# An antibody Fv against a helical face of an ABM domain

The site on this ABM domain-containing protein from Pseudomonadaceae poses a problem of mixed chemistry. Its helices present leucines, alanines, prolines and a methionine among arginines and acidic residues, so a binder must cover nonpolar surface while accommodating charges of both signs.

Target sequence: MNQAVRVVALLQAREGRAAEVERLLLACVQPSRAEDGCLSYVLHRSLDEAGRFVFVERWADRDAIERHRRMPHYRAMADAVADLLADRQVFLLEELPAASLSPVDPEPTRPHEE

Starting Fv: VH: QVQLQESGPGLVKPSETLSLTCTVSGFSVSDYSNHWVRQAPGKGLEWLGVIEDDGDTSYNTPFTSRLTISVDTSKNQFSLKLSSVTAADTAVYYCARQRQGALDHWGQGTLVTVSS VL: EIVLTQSPDFQSVTPKEKVTITCRASQSIFIFLHWYQQKPDQSPKLLIKHAITLESGIPSRFSGSGSGTDFTLTINSLEAEDAATYYCQQNYEKPWTFGQGTKLEIK

Co-folded model of the target and the binder:
């Protein structure tokens, strides 16, 4: 039933580059939300760590994520930030059902960039 | 010190193949995407194509049948071959490095004249 | 293919004045627009990345603005050495394209 894939992408800007990284990442939010298969796509700034950014995303399936990574807005952003990041980790995630008494727990969603 | 330098013949006969090499220093040719751009005398800049850091190539539409860009990592070089040239291919040819989405370093350019 | 149209094609200006050059894209390219300076008989030089970001070593009298389809390069207090041709260029999608250029001449 719920085929959605969640993505959490952790990005750390190099010292002094946070404003530039933020601007580049924001440029991809609206075009990513417009993609077929993007259920949600939300960029966050860390409250605790300067220059830390987090995408929290939901996609219809893995094929939607693969198409997203080939889109012009994704490729242009990835190229632009490559030397500006100190660290980047991406997690493709499956939601674990919270209710152990119910073997089936149906759910949804966001329009976002990885 | 990042540097790019074009080399090759300055004169090529019509119908033959124009061949240029870009030698890079201060970076590894395989760590960046690298481009060829040309400029006909008195004209603007024309993007020819790119060889990506993973070896993939993309060419501007008018050149897809005539242009080959290749890389030689052992020599720290990338090259351009343009077949079946005409006088319309007379231009200054630049090699350039892509960084952060832009062409941040350019070679000095080399004039190639196509003439019988 | 994305067409970039610059305006004006040519401009003659007085030192210390403000100069504005525009670049219009045939479709949205968001912020993926760069500016280059080319002096006579020289290779192009990157000035500005992603519409607004000044390249290292470029004087602060140069600035960029815009997003989407309309972009502007501004030179505050023009210097004689700024006589050159200026190009915009997009990397939003291939083929990469340049504007036709704006030639700037100092009176």
């Amino acid at each position: 039933m719920n085929q959605a894939v969640r993505v959490v992408a952790l990005l750390q800007a190099r010292e002094g580059r946070a404003a530039e990284v933020e601007r580049l990442l924001l440029a991809c939010v609206q075009p990513s939300r417009a993609e077929d298969g993007c259920l949600s796509y939300v960029l966050h700034r860390s409250l605790d760590e300067a220059g830390r950014f987090v995408f929290v995303e939901r996609w219809a399936d893995r094929d939607a994520i693969e198409r997203h990574r080939r889109m012009p807005h994704y490729r242009a952003m990835a190229d632009a930030v490559a030397d500006l990041l100190a660290d980047r980790q991406v997690f493709l995630l499956e939601e674990l059902p919270a209710a152990s008494l119910s073997p089936v727990d149906p759910e949804p969603t966001r329009p976002h960039e990885e | 010190q990042v540097q790019l330098q074009e080399s090759g013949p300055g004169l090529v006969k019509p119908s033959e193949t124009l061949s240029l090499t870009c030698t890079v220093s201060g970076f590894s040719v395989s760590d960046y995407s690298n481009h060829w751009v040309r400029q006909a005398p008195g004209k603007g800049l024309e993007w020819l194509g790119v060889i990506e850091d993973d070896g993939d190539t993309s060419y501007n539409t008018p050149f897809t049948s005539r242009l080959t860009i290749s890389v030689d990592t052992s020599k720290n070089q990338f090259s351009l071959k343009l077949s079946s040239v005409t006088a319309a291919d007379t231009a200054v040819y630049y090699c350039a490095r892509q960084r952060q989405g832009a062409l941040d370093h350019w070679g000095q350019g080399t004039l190639v004249t196509v003439s019988s | 293919e994305i067409v970039l149209t610059q305006s004006p094609d040519f401009q003659s200006v007085t030192p210390k004045e403000k100069v504005t050059i525009t670049c219009r894209a045939s479709q949205s390219i968001f912020i993926f627009l760069h500016w280059y300076q080319q002096k006579p008989d020289q290779s192009p030089k990157l000035l500005i990345k992603h519409a607004i970001t000044l390249e290292s070593g470029i004087p602060s009298r140069f600035s960029g603005s815009g997003s989407g389809t309309d972009f502007t390069l501004t030179i505050n207090s023009l210097e004689a050495e700024d006589a050159a041709t200026y190009y915009c260029q997009q990397n939003y999608e291939k083929p990469w394209t340049f504007g036709q250029g704006t030639k700037l001449e100092i009176k």

All structures and outcomes here were computed rather than measured, so each statement about binding is a prediction from a modeled interface. Numbering is sequential along each chain.

## The light-chain framework and loops

Round 1 tried light-chain Lys49Arg, which was predicted to leave binding about the same. The framework lysine sat near the like charge of target Arg17, whereas the arginine only grazed target Glu20. The starting design was retained.

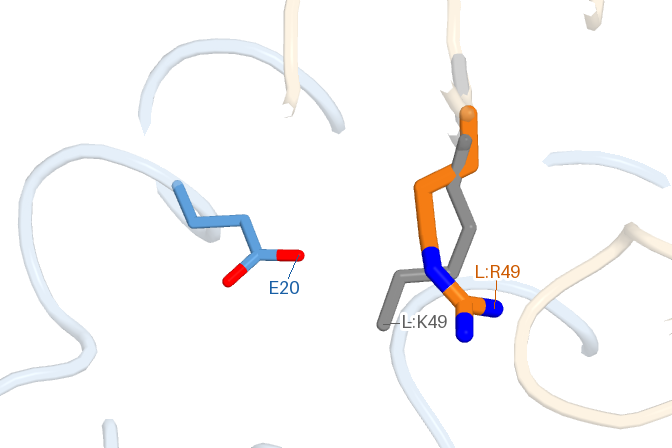
Light-chain Lys49Arg is shown with target Glu20, the old side chain in gray, the new one in orange and the target residue in blue. In every panel, a dashed line is a polar contact in that particular model; the text counts only contacts that most of the models share.

In round 2, light-chain Ile31Trp + Tyr92Ala was predicted to weaken binding greatly and was dropped. Ile31 in CDR-L1 had rested against target Arg23, Leu24 and Ala27, and Tyr92 in CDR-L3 against target Pro72 and His73. The variant could not be placed reliably, so crowding by tryptophan and loss of the tyrosine ring remain only possible causes.

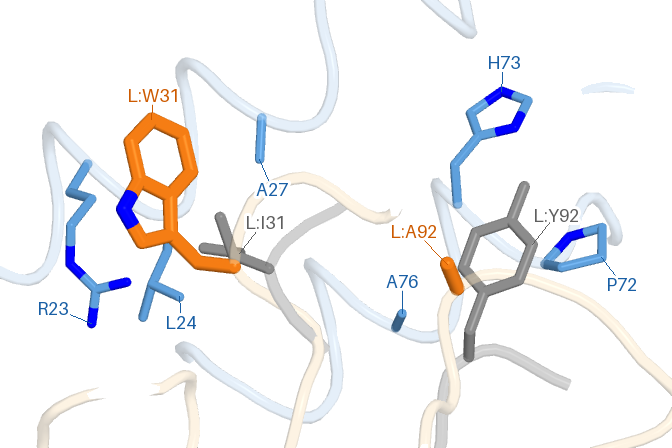
Light-chain Ile31Trp + Tyr92Ala is shown with target Arg23, Leu24, Ala27, Pro72 and His73.

## CDR-H3 and the light-chain loops

Round 3 combined heavy-chain Gln100Ser + light-chain Glu93Met and was predicted to strengthen binding. In CDR-H3, glutamine's packing against target Asp83 and Leu84 gave way to faint serine contacts, while the CDR-L3 methionine lay against target Pro72 as glutamate had. A nonpolar neighbor may suit that proline better, but neither substitution was tested alone. Both were carried forward in the best design so far.

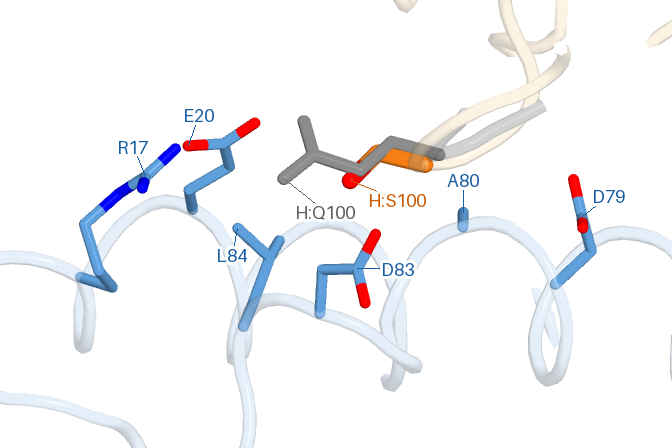
Heavy-chain Gln100Ser is shown with target Asp79, Ala80, Asp83 and Leu84.

Light-chain Ile31Leu, in round 4, left predicted binding essentially unchanged. Leucine met the same target residues, Arg23, Leu24 and Ala27, suggesting that this patch accepts either branching pattern at this size. Isoleucine stayed.

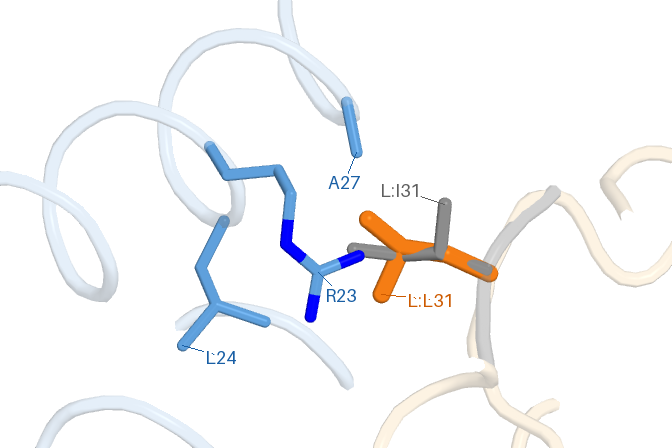
Light-chain Ile31Leu is shown with target Arg23, Leu24 and Ala27.

Round 5 introduced light-chain Ile52Thr + Met93Arg, which was predicted to weaken binding. The CDR-L2 threonine kept the packing against target Arg23 and added a hydrogen bond to it, but the new arginine scarcely reached target Pro72. Poorer cover of the proline may have outweighed the added bond, and neither substitution was kept.

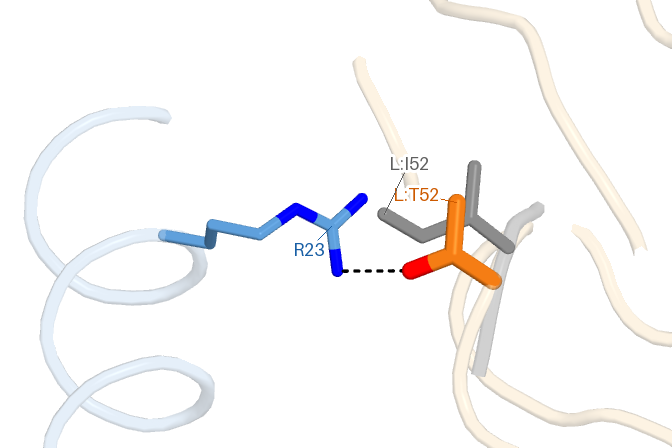
Light-chain Ile52Thr is shown with target Arg23.

With heavy-chain Arg99Asn + light-chain Thr53Trp in round 6, binding was predicted to weaken. Tryptophan settled against target Ala19 and Glu20, where threonine had made little contact, but asparagine gave up the salt bridge and packing with target Asp83. The backbone hydrogen bond from heavy-chain Gly101 to target Asp79 also disappeared, as did the contact of light-chain His50 with target Ala80. These losses probably exceeded the gain, and the pair was set aside.

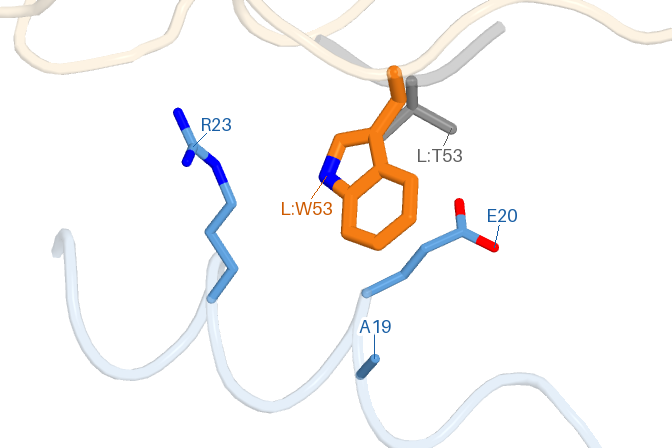
Light-chain Thr53Trp is shown with target Ala19, Glu20 and Arg23.

Round 7 paired light-chain Phe30Tyr + Lys49Arg and was predicted to strengthen binding, becoming the best design so far. Tyrosine lay against target Pro31 just as phenylalanine had, and the framework arginine again exchanged proximity to target Arg17 for a slight touch on Glu20. Since Lys49Arg alone had been neutral in the starting design, the tyrosine or the combination seems responsible, though the contacts do not show why.

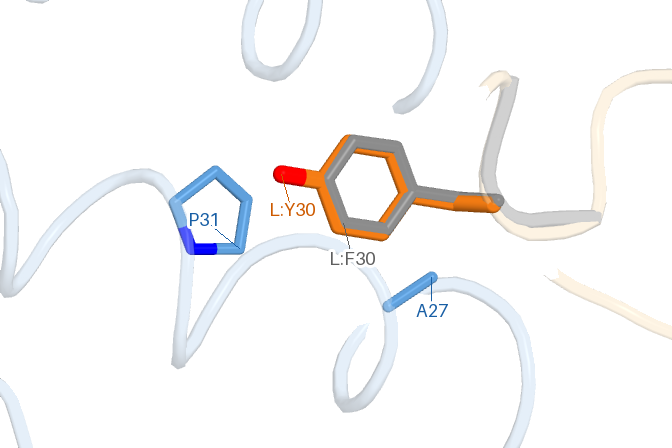
Light-chain Phe30Tyr is shown with target Ala27 and Pro31.

## Beside target Arg23 and Arg75

In round 8, light-chain Ile52Trp was predicted to weaken binding sharply and was discarded. Both side chains packed against target Arg23, and heavy-chain Arg99 and Ser100 even gained contacts with target Asp83. The contacts do not explain the result, although the bulky indole may have been hard to accommodate.

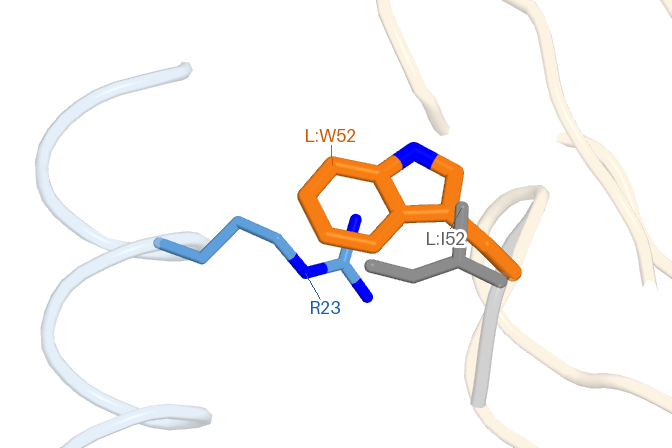
Light-chain Ile52Trp is shown with target Arg23.

Round 9, heavy-chain Glu52Gln, made no appreciable difference to predicted binding and was not adopted. This CDR-H2 position only brushed target Arg75 with either side chain, so its charge probably mattered little.

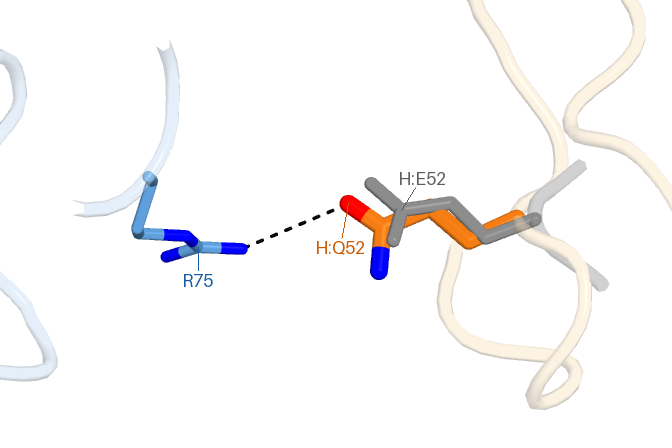
Heavy-chain Glu52Gln is shown with target Arg75.

## Target Asp79 and the patch around Leu24

Heavy-chain Gly101Arg + light-chain Ile31Met, in round 10, was predicted to weaken binding greatly. Methionine preserved isoleucine's contacts, and arginine replaced glycine's backbone hydrogen bond to target Asp79 with a salt bridge and packing against Ala76 and Asp79. However, heavy-chain Gln98 lost its hydrogen bond to that aspartate, and light-chain His50 lost contact with target Ala80. The long arginine may have displaced its neighbors, though a cost from methionine cannot be excluded. Both were dropped.

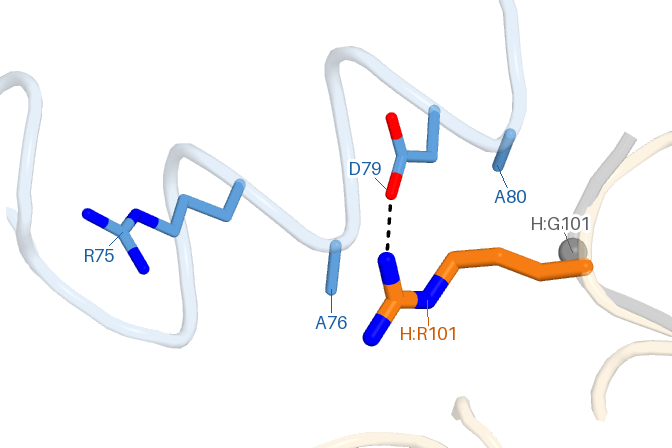
Heavy-chain Gly101Arg is shown with target Arg75, Ala76, Asp79 and Ala80.

Round 11 tested light-chain Ile31Phe, which was predicted to weaken binding and was not kept. The ring held contact with target Arg23 but lost Leu24 and Ala27, suggesting that it fitted the helix less closely than a branched aliphatic group.

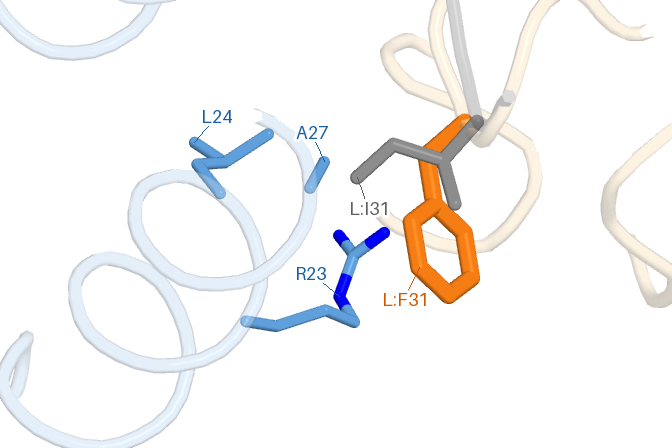
Light-chain Ile31Phe is shown with target Arg23, Leu24 and Ala27.

For light-chain Ile31Lys in round 12, the prediction was much weaker binding, and isoleucine remained. No dependable bound arrangement emerged. A positive charge would plausibly be unwelcome beside target Arg23 and the nonpolar Leu24 and Ala27.

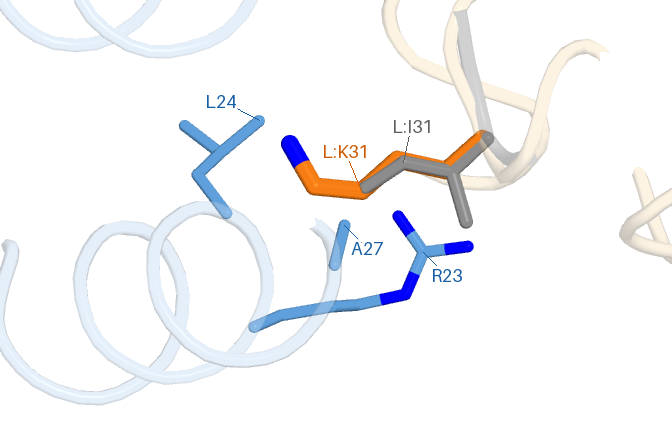
Light-chain Ile31Lys is laid onto the earlier design's pose, with target Arg23, Leu24 and Ala27.

In round 13, light-chain His50Leu + Ile52Glu was predicted to weaken binding. Leucine kept the backbone hydrogen bond to target Arg23 and the packing against Leu24, but touched Glu20 in place of Ala80. Glutamate formed a salt bridge with target Arg23, and light-chain Arg49 formed one with target Glu20 while approaching the like charge of Arg17. The new ion pairs apparently did not repay the loss of histidine and isoleucine, and the variant was set aside.

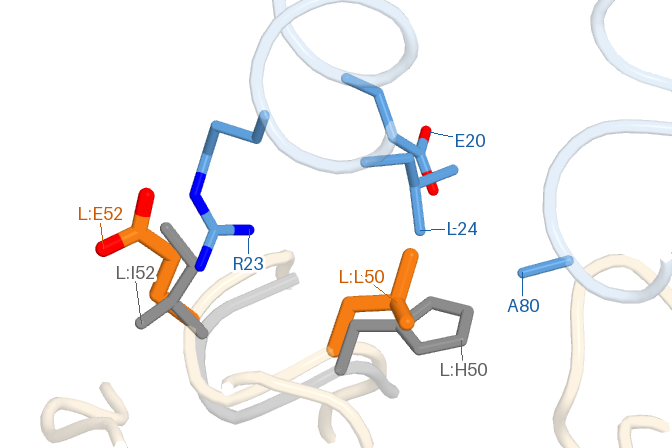
Light-chain His50Leu + Ile52Glu is shown with target Glu20, Arg23, Leu24 and Ala80.

## CDR-H3 along the target's aspartates

Round 14 brought heavy-chain Gln98Gly + light-chain Ile52Gln, which was predicted to weaken binding and was not retained. Glycine lost the hydrogen bond to target Asp79, while the new glutamine still lay against target Arg23. Heavy-chain Ser100 gained a hydrogen bond to the backbone of target Ala80, and light-chain Lys94 no longer sat near target Arg75. The cost could have come from a looser CDR-H3, the missing isoleucine or both.

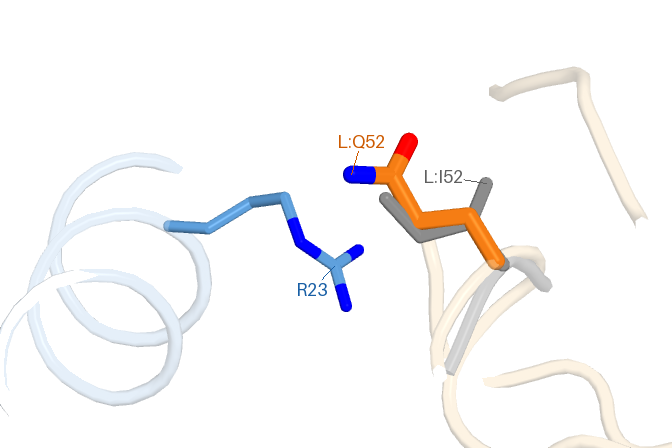
Light-chain Ile52Gln is shown with target Arg23.

Heavy-chain Gln98Tyr, in round 15, was predicted to weaken binding severely and was rejected. The ring leaned on target Asp79 where glutamine had hydrogen-bonded, and the backbone bond from heavy-chain Gly101 was lost too. Covering a carboxylate while removing its polar partners is a likely penalty.

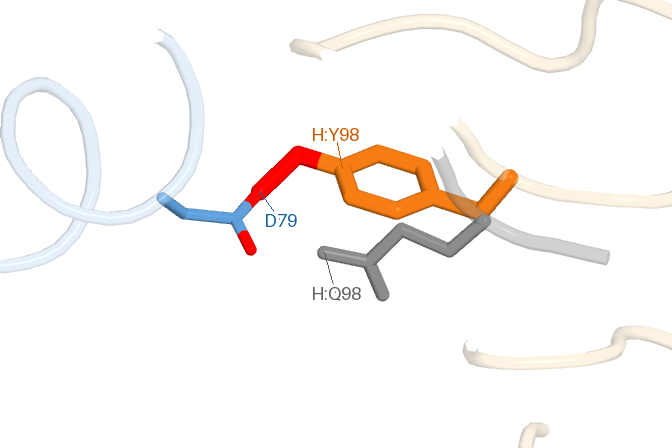
Heavy-chain Gln98Tyr is shown with target Asp79.

Round 16 tested heavy-chain Arg99Tyr, which was predicted to strengthen binding greatly and became the best design so far. In place of the salt bridge to target Asp83, tyrosine packed against target Asp83 and Leu84 and hydrogen-bonded to Arg17. Heavy-chain Ser100 gained hydrogen bonds with target Ala80 and Asp83 and packing against Leu84, while heavy-chain Gln98 and Gly101 lost their earlier bonds to target Asp79. The ring seems to have reseated the loop in a better overall fit.

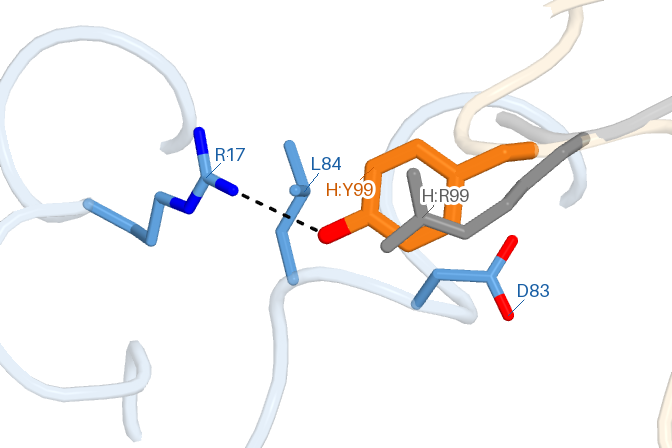
Heavy-chain Arg99Tyr is shown with target Arg17, Asp83 and Leu84.

## CDR-L3 over target Pro72

In round 17, light-chain Tyr92Asn was predicted to weaken binding by a wide margin, so tyrosine stayed. Its ring had covered target Pro72 and His73, whereas asparagine only skimmed Pro72 and Ala76. The small amide probably could not replace that broad surface.

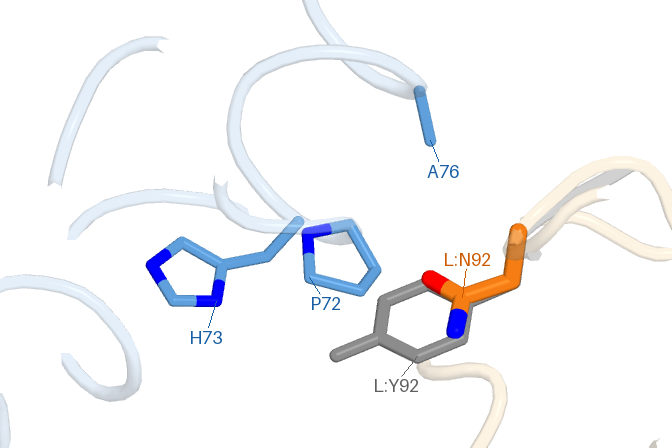
Light-chain Tyr92Asn is shown with target Pro72, His73 and Ala76.

## The whole interface

The best design overall came from round 16 and carried heavy-chain Arg99Tyr + Gln100Ser with light-chain Phe30Tyr + Lys49Arg + Glu93Met. It was predicted to bind far more strongly than the starting Fv. Its interface was modeled with confidence and included a hydrogen bond between the backbones of heavy-chain Gly101 and target Asp79.

Final Fv: VH: QVQLQESGPGLVKPSETLSLTCTVSGFSVSDYSNHWVRQAPGKGLEWLGVIEDDGDTSYNTPFTSRLTISVDTSKNQFSLKLSSVTAADTAVYYCARQYSGALDHWGQGTLVTVSS VL: EIVLTQSPDFQSVTPKEKVTITCRASQSIYIFLHWYQQKPDQSPKLLIRHAITLESGIPSRFSGSGSGTDFTLTINSLEAEDAATYYCQQNYMKPWTFGQGTKLEIK

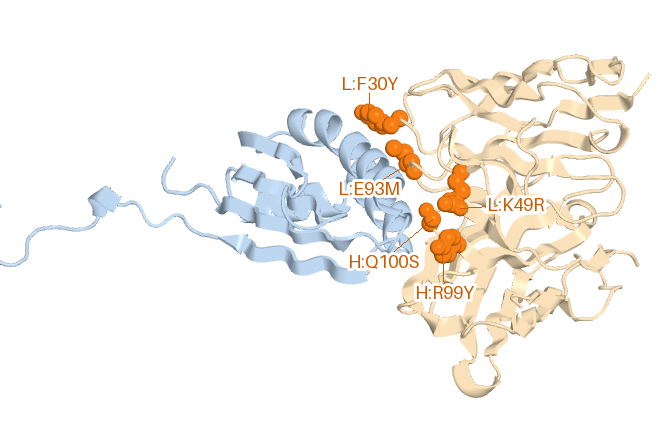
The final complex is shown with the target in pale blue, the binder in pale orange and the side chains that differ from the start as orange spheres.

The predictions favor a light chain that covers the target's nonpolar surface with well-matched shapes. That means aromatic rings at light-chain positions 30, 32 and 92, facing target Pro31, Ala76 and Met77, and Pro72 and His73, respectively. They also favor isoleucine or leucine at light-chain position 31 and isoleucine at 52, while light-chain His50 and Met93 have support only from paired substitutions.

In the heavy chain, the predictions favor tyrosine at position 99, spanning target Arg17, Asp83 and Leu84. They lean toward the small Ser100 and Gly101 after it, whose backbones hydrogen-bond to the target helix.

They argue against an aromatic ring or lysine at light-chain position 31, tryptophan at light-chain 52, a small side chain at light-chain 92 and tyrosine at heavy-chain 98. Despite the site's many charges, adding a salt bridge was not enough to strengthen predicted binding, and close packing supported by hydrogen bonds appears to suit this target better.